Interviewer: The starting design is a nanobody against a bacterial cupin domain-containing protein.

Target: MKPEIRTEMRGGKGNVELLHILGEDGLNQRGRLFAEITLEPGCSIGYHEHHGESEIFYILQGQGMVSDNGTPVSVKAGDCAICQDGQGHSIENTGNEMLRFMALIIFAGN

Nanobody: QVQLVESGGGLVQAGDSLRLSCAASGRTSSIYAMAWFRQAPGKEREFVAAILWRVTITYYADSVRGRFTISKDNAKNTVNLRMNSLKSEDTAIYYCAAATKSIYYPDYRESDFDYWGQGTQVTVSS

Modelled complex:
Amino acid sequence: MKPEIRTEMRGGKGNVELLHILGEDGLNQRGRLFAEITLEPGCSIGYHEHHGESEIFYILQGQGMVSDNGTPVSVKAGDCAICQDGQGHSIENTGNEMLRFMALIIFAGN
Amino acid sequence: QVQLVESGGGLVQAGDSLRLSCAASGRTSSIYAMAWFRQAPGKEREFVAAILWRVTITYYADSVRGRFTISKDNAKNTVNLRMNSLKSEDTAIYYCAAATKSIYYPDYRESDFDYWGQGTQVTVSS
Repeated sequence: MKPEIRTEMRGGKGNVELLHILGEDGLNQRGRLFAEITLEPGCSIGYHEHHGESEIFYILQGQGMVSDNGTPVSVKAGDCAICQDGQGHSIENTGNEMLRFMALIIFAGN
Repeated sequence: QVQLVESGGGLVQAGDSLRLSCAASGRTSSIYAMAWFRQAPGKEREFVAAILWRVTITYYADSVRGRFTISKDNAKNTVNLRMNSLKSEDTAIYYCAAATKSIYYPDYRESDFDYWGQGTQVTVSS
């Protein structure tokens, strides 16, 4: 699979590398994104809100800073950050190594 | 190949409501999402709203959230945009767009959409 690169994603800094693993069909219409994301040092996904869905980050490598609904939270390998339906979040690589994490977007149930 | 035709544009006064409609034809079974974009004079085309086609999940730009409502009728292959409390800054050409691939949703860009309508003008006088 070839990674997609998005620049200044959600108003963030630099490149976001996305390796798409499963989309809406692979998630049986229960979600829309299951991807491995790589951020180089200083890169970020800008602050944004989720409505009708939640997003989970699971950190595989490196360290960074998540804005958890406006509250800064440090994250490192093994940590999980969750943006619930109706909340916002961002993530930035504040370290000197690659920040690599899984991203999963699931739809809010009925 | 998907064909998209917008309708419902026009001249209205600030505070008015307007409803845009977009009819899709052709290979509509391949549609994953429908969206509205708009382009004001001298500005780049910007995202307004999107709706997933196989489930009913909607997304809105912050500037229109609470005022605009996107909806669909899968049986008629149509998507609608109800625009309430219109402001002069809503003046633009509104474009219907369709994606035939899964889209990465916090960042709706023009490049995520494969098919486009020709646009319908909305003008809001103050």

How does it sit?

Designer: All structures and outcomes here are computed, not measured, and numbering is sequential along each chain. The binder's CDR1 and CDR2 reach target Asp25, while CDR2 also gathers around target Phe107, Arg32 and Glu53. CDR3 lies along target Arg6, Met9, Arg10 and His20. The best design so far is our baseline.

Interviewer: Take threonine 58 to asparagine in CDR2, with tyrosine 104 to proline and tyrosine 105 to leucine in CDR3. Tyr104 rests on target His20; Thr58 and Tyr105 graze target His51 and Arg32, respectively. Is this variant predicted to bind worse?

Designer: Yes, far worse, with no reliable placement. Proline may distort the loop, but no replacement is tested alone.

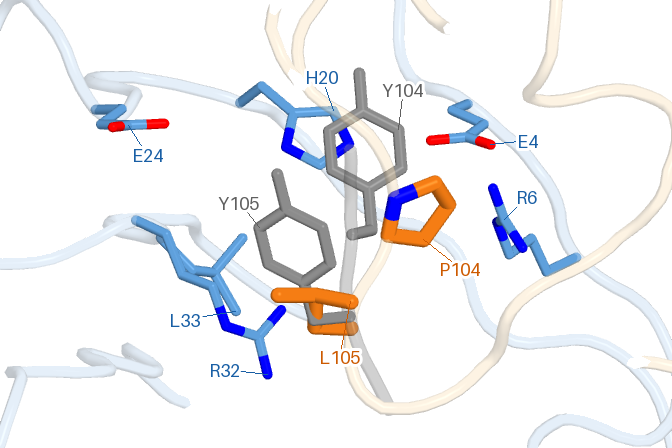
Tyrosine 104 to proline and tyrosine 105 to leucine, overlaid on the baseline pose near target His20 and Arg32, with old side chains gray, new ones orange and target residues blue. These views use one predicted model apiece and draw its polar contacts as dashes; the text counts only contacts that most of the models share.

Interviewer: Consider leucine 52 to phenylalanine, tyrosine 104 to isoleucine and aspartate 107 to isoleucine. Leu52 contacts target Phe107, Tyr104 target His20, and Asp107 forms a salt bridge with target Arg6. Where does this land?

Designer: Far below the baseline in predicted binding, without a dependable pose. Isoleucine cannot make that bridge, which may contribute.

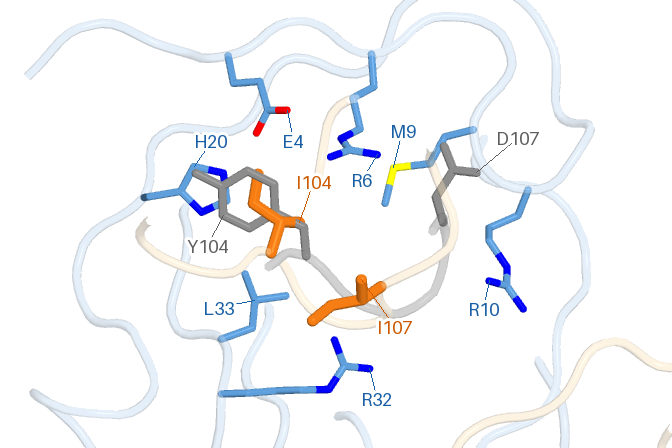
Tyrosine 104 and aspartate 107 to isoleucine, overlaid near target Arg6, Arg10 and His20.

Interviewer: CDR3's Asp112 also bridges to target Arg6, though it is near target Glu4's like charge. How should aspartate 112 to valine rank?

Designer: Far below, by prediction, and its position is uncertain. In this baseline, the attraction apparently matters more than the repulsion.

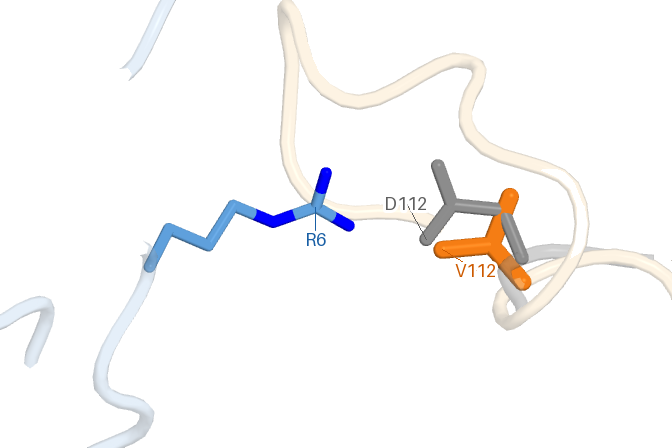
Aspartate 112 to valine, overlaid near target Arg6.

Interviewer: CDR3's Ser102 skims target Gly23 and Glu24. Does serine 102 to asparagine strengthen binding, combined with tyrosine 104 to glutamate at target His20 and aspartate 107 to isoleucine at target Arg6?

Designer: No, predicted binding is much weaker, and no clear pose emerges. Losing a ring and a salt bridge together could explain it.

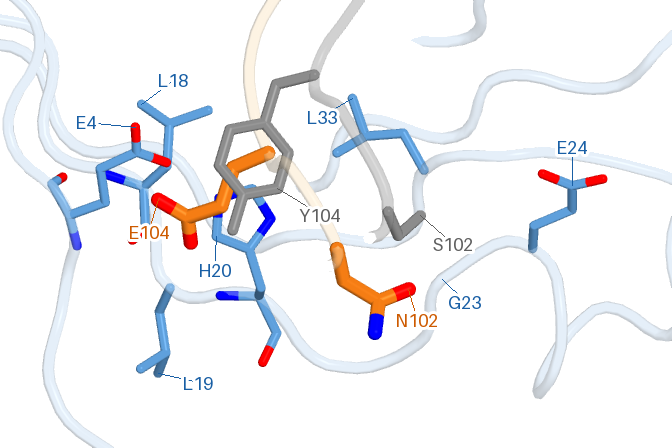
Serine 102 to asparagine and tyrosine 104 to glutamate, overlaid near target His20, Gly23 and Glu24.

Interviewer: CDR2's Arg54 pairs with target Asp25. Is arginine 54 to lysine worse?

Designer: No, it is predicted to be better, and becomes the baseline. Lysine keeps the salt bridge and adds contact with target Gln29, perhaps because its slimmer tip fits more easily.

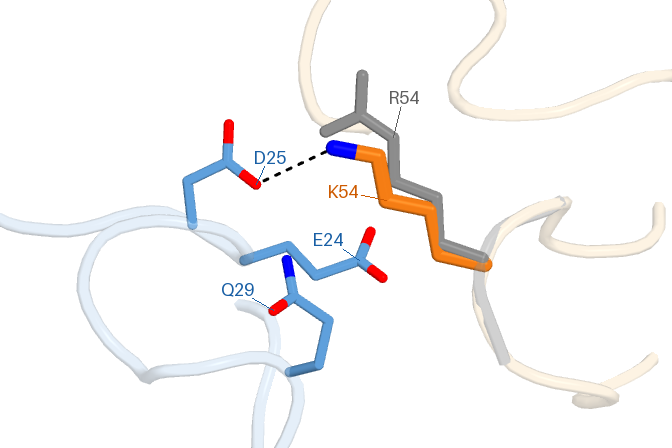
Arginine 54 to lysine, near target Asp25 and Gln29.

Interviewer: Neighboring Val55 sits against target Gln29 and Phe107. Where does valine 55 to leucine land?

Designer: Below the baseline in the predictions, with no trustworthy pose. Both are hydrophobic, so leucine's length or shape may be the problem.

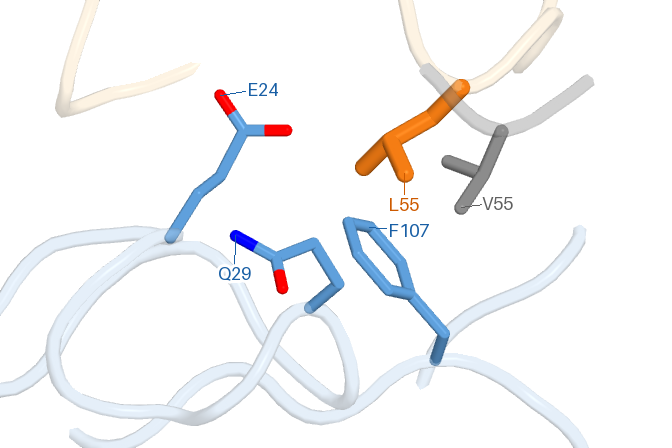
Valine 55 to leucine, near target Gln29 and Phe107.

Interviewer: Binder Leu52 and Ile57 touch target Phe107, and Tyr104 now contacts target His20 and Leu33. How should leucine 52 to aspartate, isoleucine 57 to threonine and tyrosine 104 to leucine rank together?

Designer: Far lower in expected binding, and the complex is unsettled. Polar groups probably suit Phe107's ring poorly, though the replacement at 104 could share the blame.

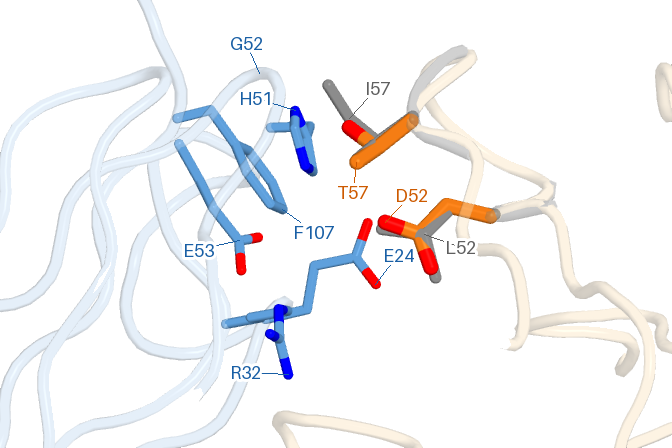
Leucine 52 to aspartate and isoleucine 57 to threonine, overlaid near target Phe107 and Glu53.

Interviewer: CDR1's Tyr32 hydrogen-bonds to target Asp25, and CDR2's Tyr59 to target Arg32 and Glu53. Do tyrosine 32 to phenylalanine and tyrosine 59 to phenylalanine help, along with tyrosine 104 to glycine beside target His20?

Designer: No, computed binding falls sharply, with no convincing placement. Two hydroxyls and a whole ring vanish at once, so their costs cannot be separated.

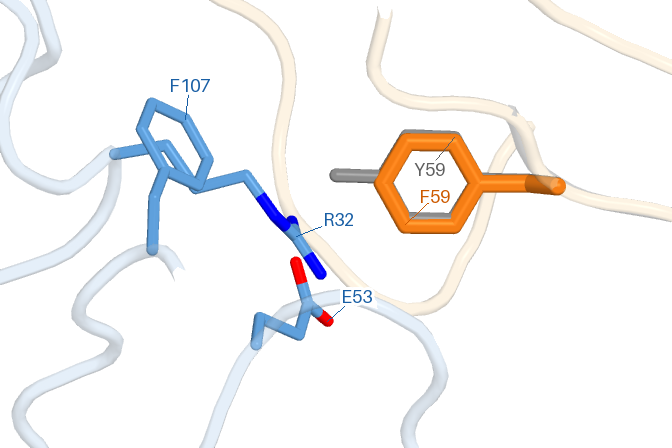
Tyrosine 59 to phenylalanine, overlaid near target Arg32 and Glu53.

Interviewer: Take valine 55 to threonine, tyrosine 104 to phenylalanine and proline 106 to alanine. Val55 meets target Gln29 and Phe107, Tyr104 target His20 and Leu33, and Pro106 target Arg10. Is that worse?

Designer: Yes, it is predicted to be worse, and its pose is doubtful. Threonine brings polarity to a hydrophobic contact and alanine may loosen CDR3; either could contribute.

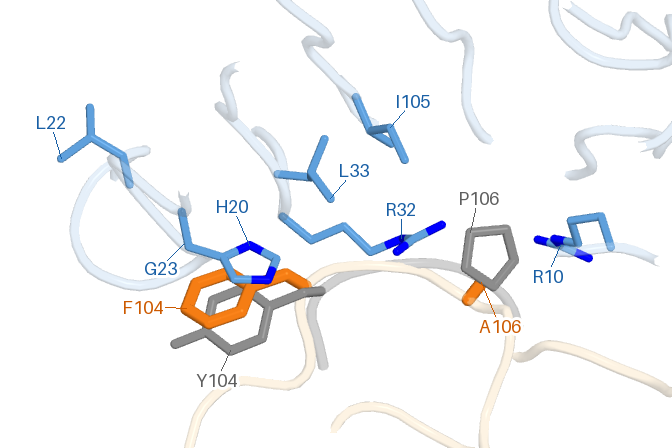
Tyrosine 104 to phenylalanine and proline 106 to alanine, near target Arg10, His20 and Leu33.

Interviewer: Binder Tyr105 only brushes target Met9 and Arg32. Where does tyrosine 105 to aspartate land?

Designer: Below the baseline, as modelled, with no secure pose. Such faint contacts do not explain the loss.

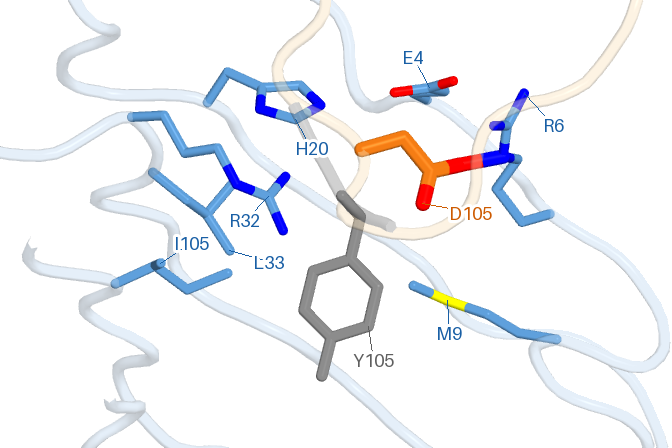
Tyrosine 105 to aspartate, near target Arg6, Met9 and Arg32.

Interviewer: How should tyrosine 32 to arginine, serine 102 to glutamate and tyrosine 104 to phenylalanine rank together? Tyr32 bonds to target Asp25, Ser102 skims target Gly23 through Asp25, and Tyr104 contacts target His20 and Leu33.

Designer: Far above in predicted binding, and all three carry forward. Binder Arg32 forms salt bridges with target Glu24 and Asp25. Glu102 hydrogen-bonds to their backbone, despite Asp25's like charge. Phe104 lies against target His20 and Gly23, its backbone bonding to target Arg32. The acidic helix seems to be held by both side chains and backbone, but no single replacement can claim the gain.

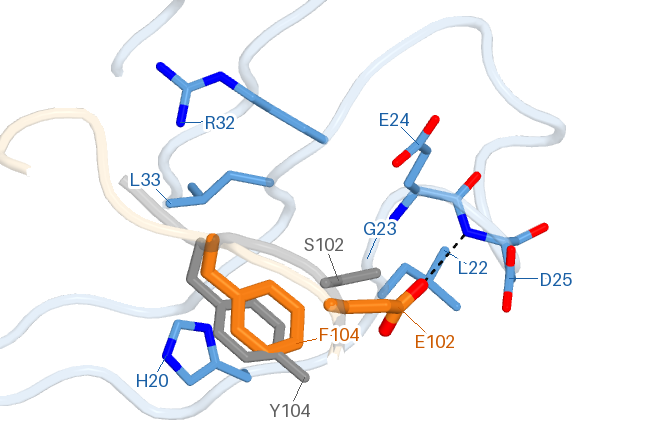
Serine 102 to glutamate and tyrosine 104 to phenylalanine, near target His20, Gly23, Glu24 and Asp25.

Interviewer: Binder Tyr105 now lies across target Glu4, Arg6, Leu18 and His20. Does tyrosine 105 to methionine strengthen binding, with phenylalanine 104 to tryptophan at target His20 and lysine 54 to phenylalanine at target Asp25?

Designer: No, predicted binding weakens greatly, leaving no reliable arrangement. Lys54's charge is gone, and tryptophan may be too bulky.

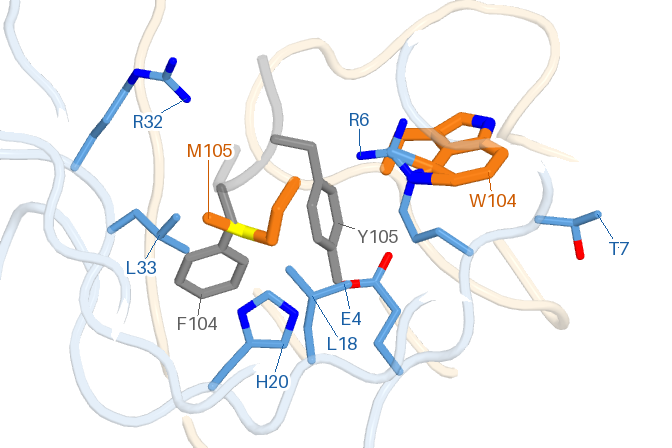
Phenylalanine 104 to tryptophan and tyrosine 105 to methionine, near target Arg6, Leu18 and His20.

Interviewer: Binder Arg32 bridges to target Glu24 and Asp25. Is arginine 32 to leucine worse?

Designer: Yes, far worse by prediction. Leucine hardly reaches Glu24 and the binder shifts. Some new contacts form, but Leu52 leaves target Phe107 and Tyr59 loses its hydrogen bond to target Arg32. A polar link to the helix likely anchors the wider interface.

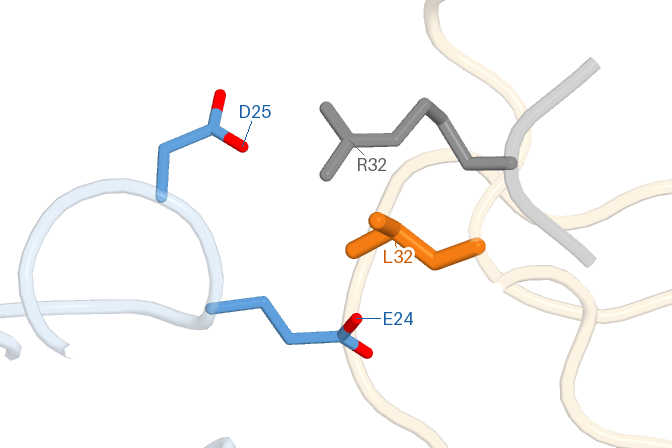
Arginine 32 to leucine, near target Glu24 and Asp25.

Interviewer: Binder Leu52 rests on target Phe107. Where does leucine 52 to lysine land?

Designer: Far below in computed binding, with no credible pose. Burying a charge at this hydrophobic contact is probably costly.

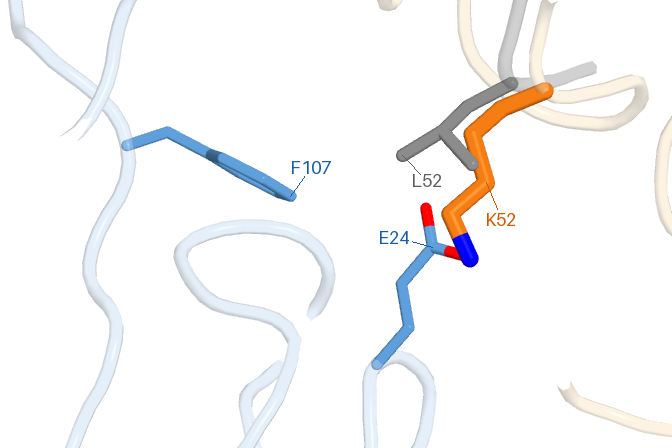
Leucine 52 to lysine, near target Phe107 and Glu24.

Interviewer: CDR3's Ile103 makes only glancing contact with target Arg32. How should isoleucine 103 to asparagine rank?

Designer: About level in the predictions, so the baseline stays. Asparagine gains contact with target His20, while Glu102 loses its bond to target Asp25's backbone. These may cancel.

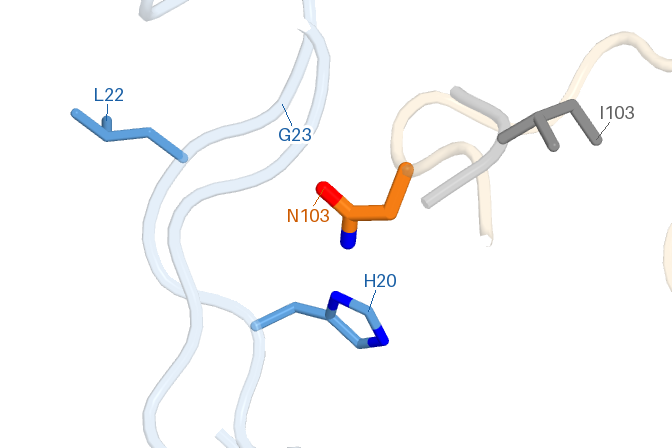
Isoleucine 103 to asparagine near target His20, with the old binder overlaid on the new pose.

Interviewer: Binder Glu102 bonds to the backbone of target Glu24 and Asp25. Does glutamate 102 to tyrosine strengthen binding?

Designer: No, binding is expected to be far weaker. Tyrosine touches Asp25 but makes neither hydrogen bond. Those bonds seem to outweigh the repulsion, plausibly because a carboxylate suits backbone NH groups at the start of a helix.

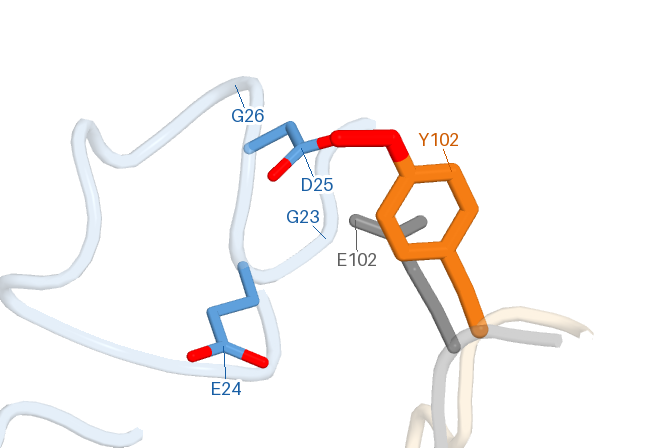
Glutamate 102 to tyrosine, near target Gly23, Glu24 and Asp25.

Interviewer: Binder Tyr105 still spans target Glu4, Arg6, Leu18 and His20. Is tyrosine 105 to aspartate worse on this baseline?

Designer: No, it is predicted to be better, and is kept. Asp105 forms a salt bridge with target Arg6, despite nearby Glu4, while binder Asp112 gives up its own. Phe104 gains contact with target Leu22, and Pro106 with target Leu18 and Arg32. This replacement hurt earlier; the intervening changes probably brought position 105 within reach of Arg6.

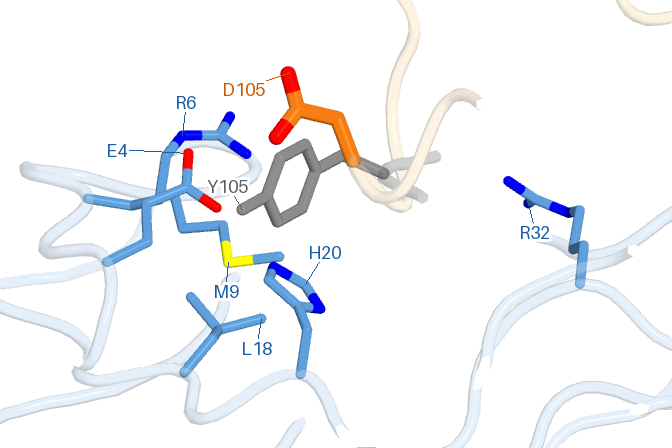
Tyrosine 105 to aspartate, near target Glu4, Arg6 and Leu18.

Interviewer: Which design is best overall?

Designer: That one, with Arg32, Lys54, Glu102, Phe104 and Asp105. Its predicted binding is far better than the start's, and its modelled interface is confident.

Final sequence: QVQLVESGGGLVQAGDSLRLSCAASGRTSSIRAMAWFRQAPGKEREFVAAILWKVTITYYADSVRGRFTISKDNAKNTVNLRMNSLKSEDTAIYYCAAATKEIFDPDYRESDFDYWGQGTQVTVSS

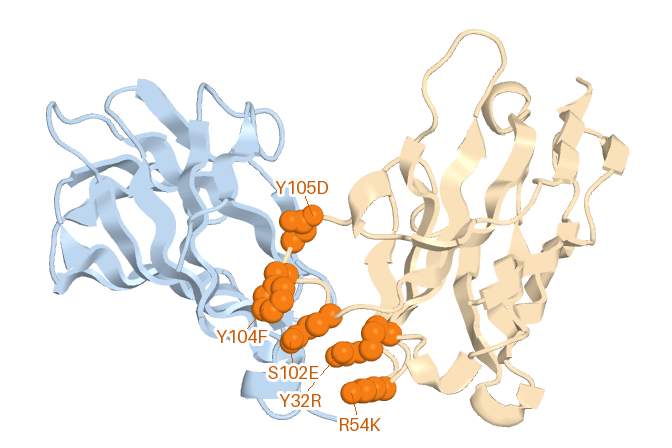
The final complex, with the target pale blue, the binder pale orange and the replaced side chains as orange spheres.

Interviewer: What does this target want from a binder?

Designer: The predictions favor positive side chains at binder 32 and 54 for target Asp25, and glutamate at 102 for the adjoining backbone. They favor aliphatic residues at 52, 55 and 57 around target Phe107, and aspartates at 105 and 107 for target Arg6, with 105 paying off only in the remodelled interface. The best model also has Tyr59 bonding to target Arg32 and Glu53, and Phe104 and Pro106 against the target's strands, though none of these was tested alone.

They disfavor charge at 52, leucine at 32 or 55, tyrosine at 102, and removing an acidic partner of target Arg6 without supplying another.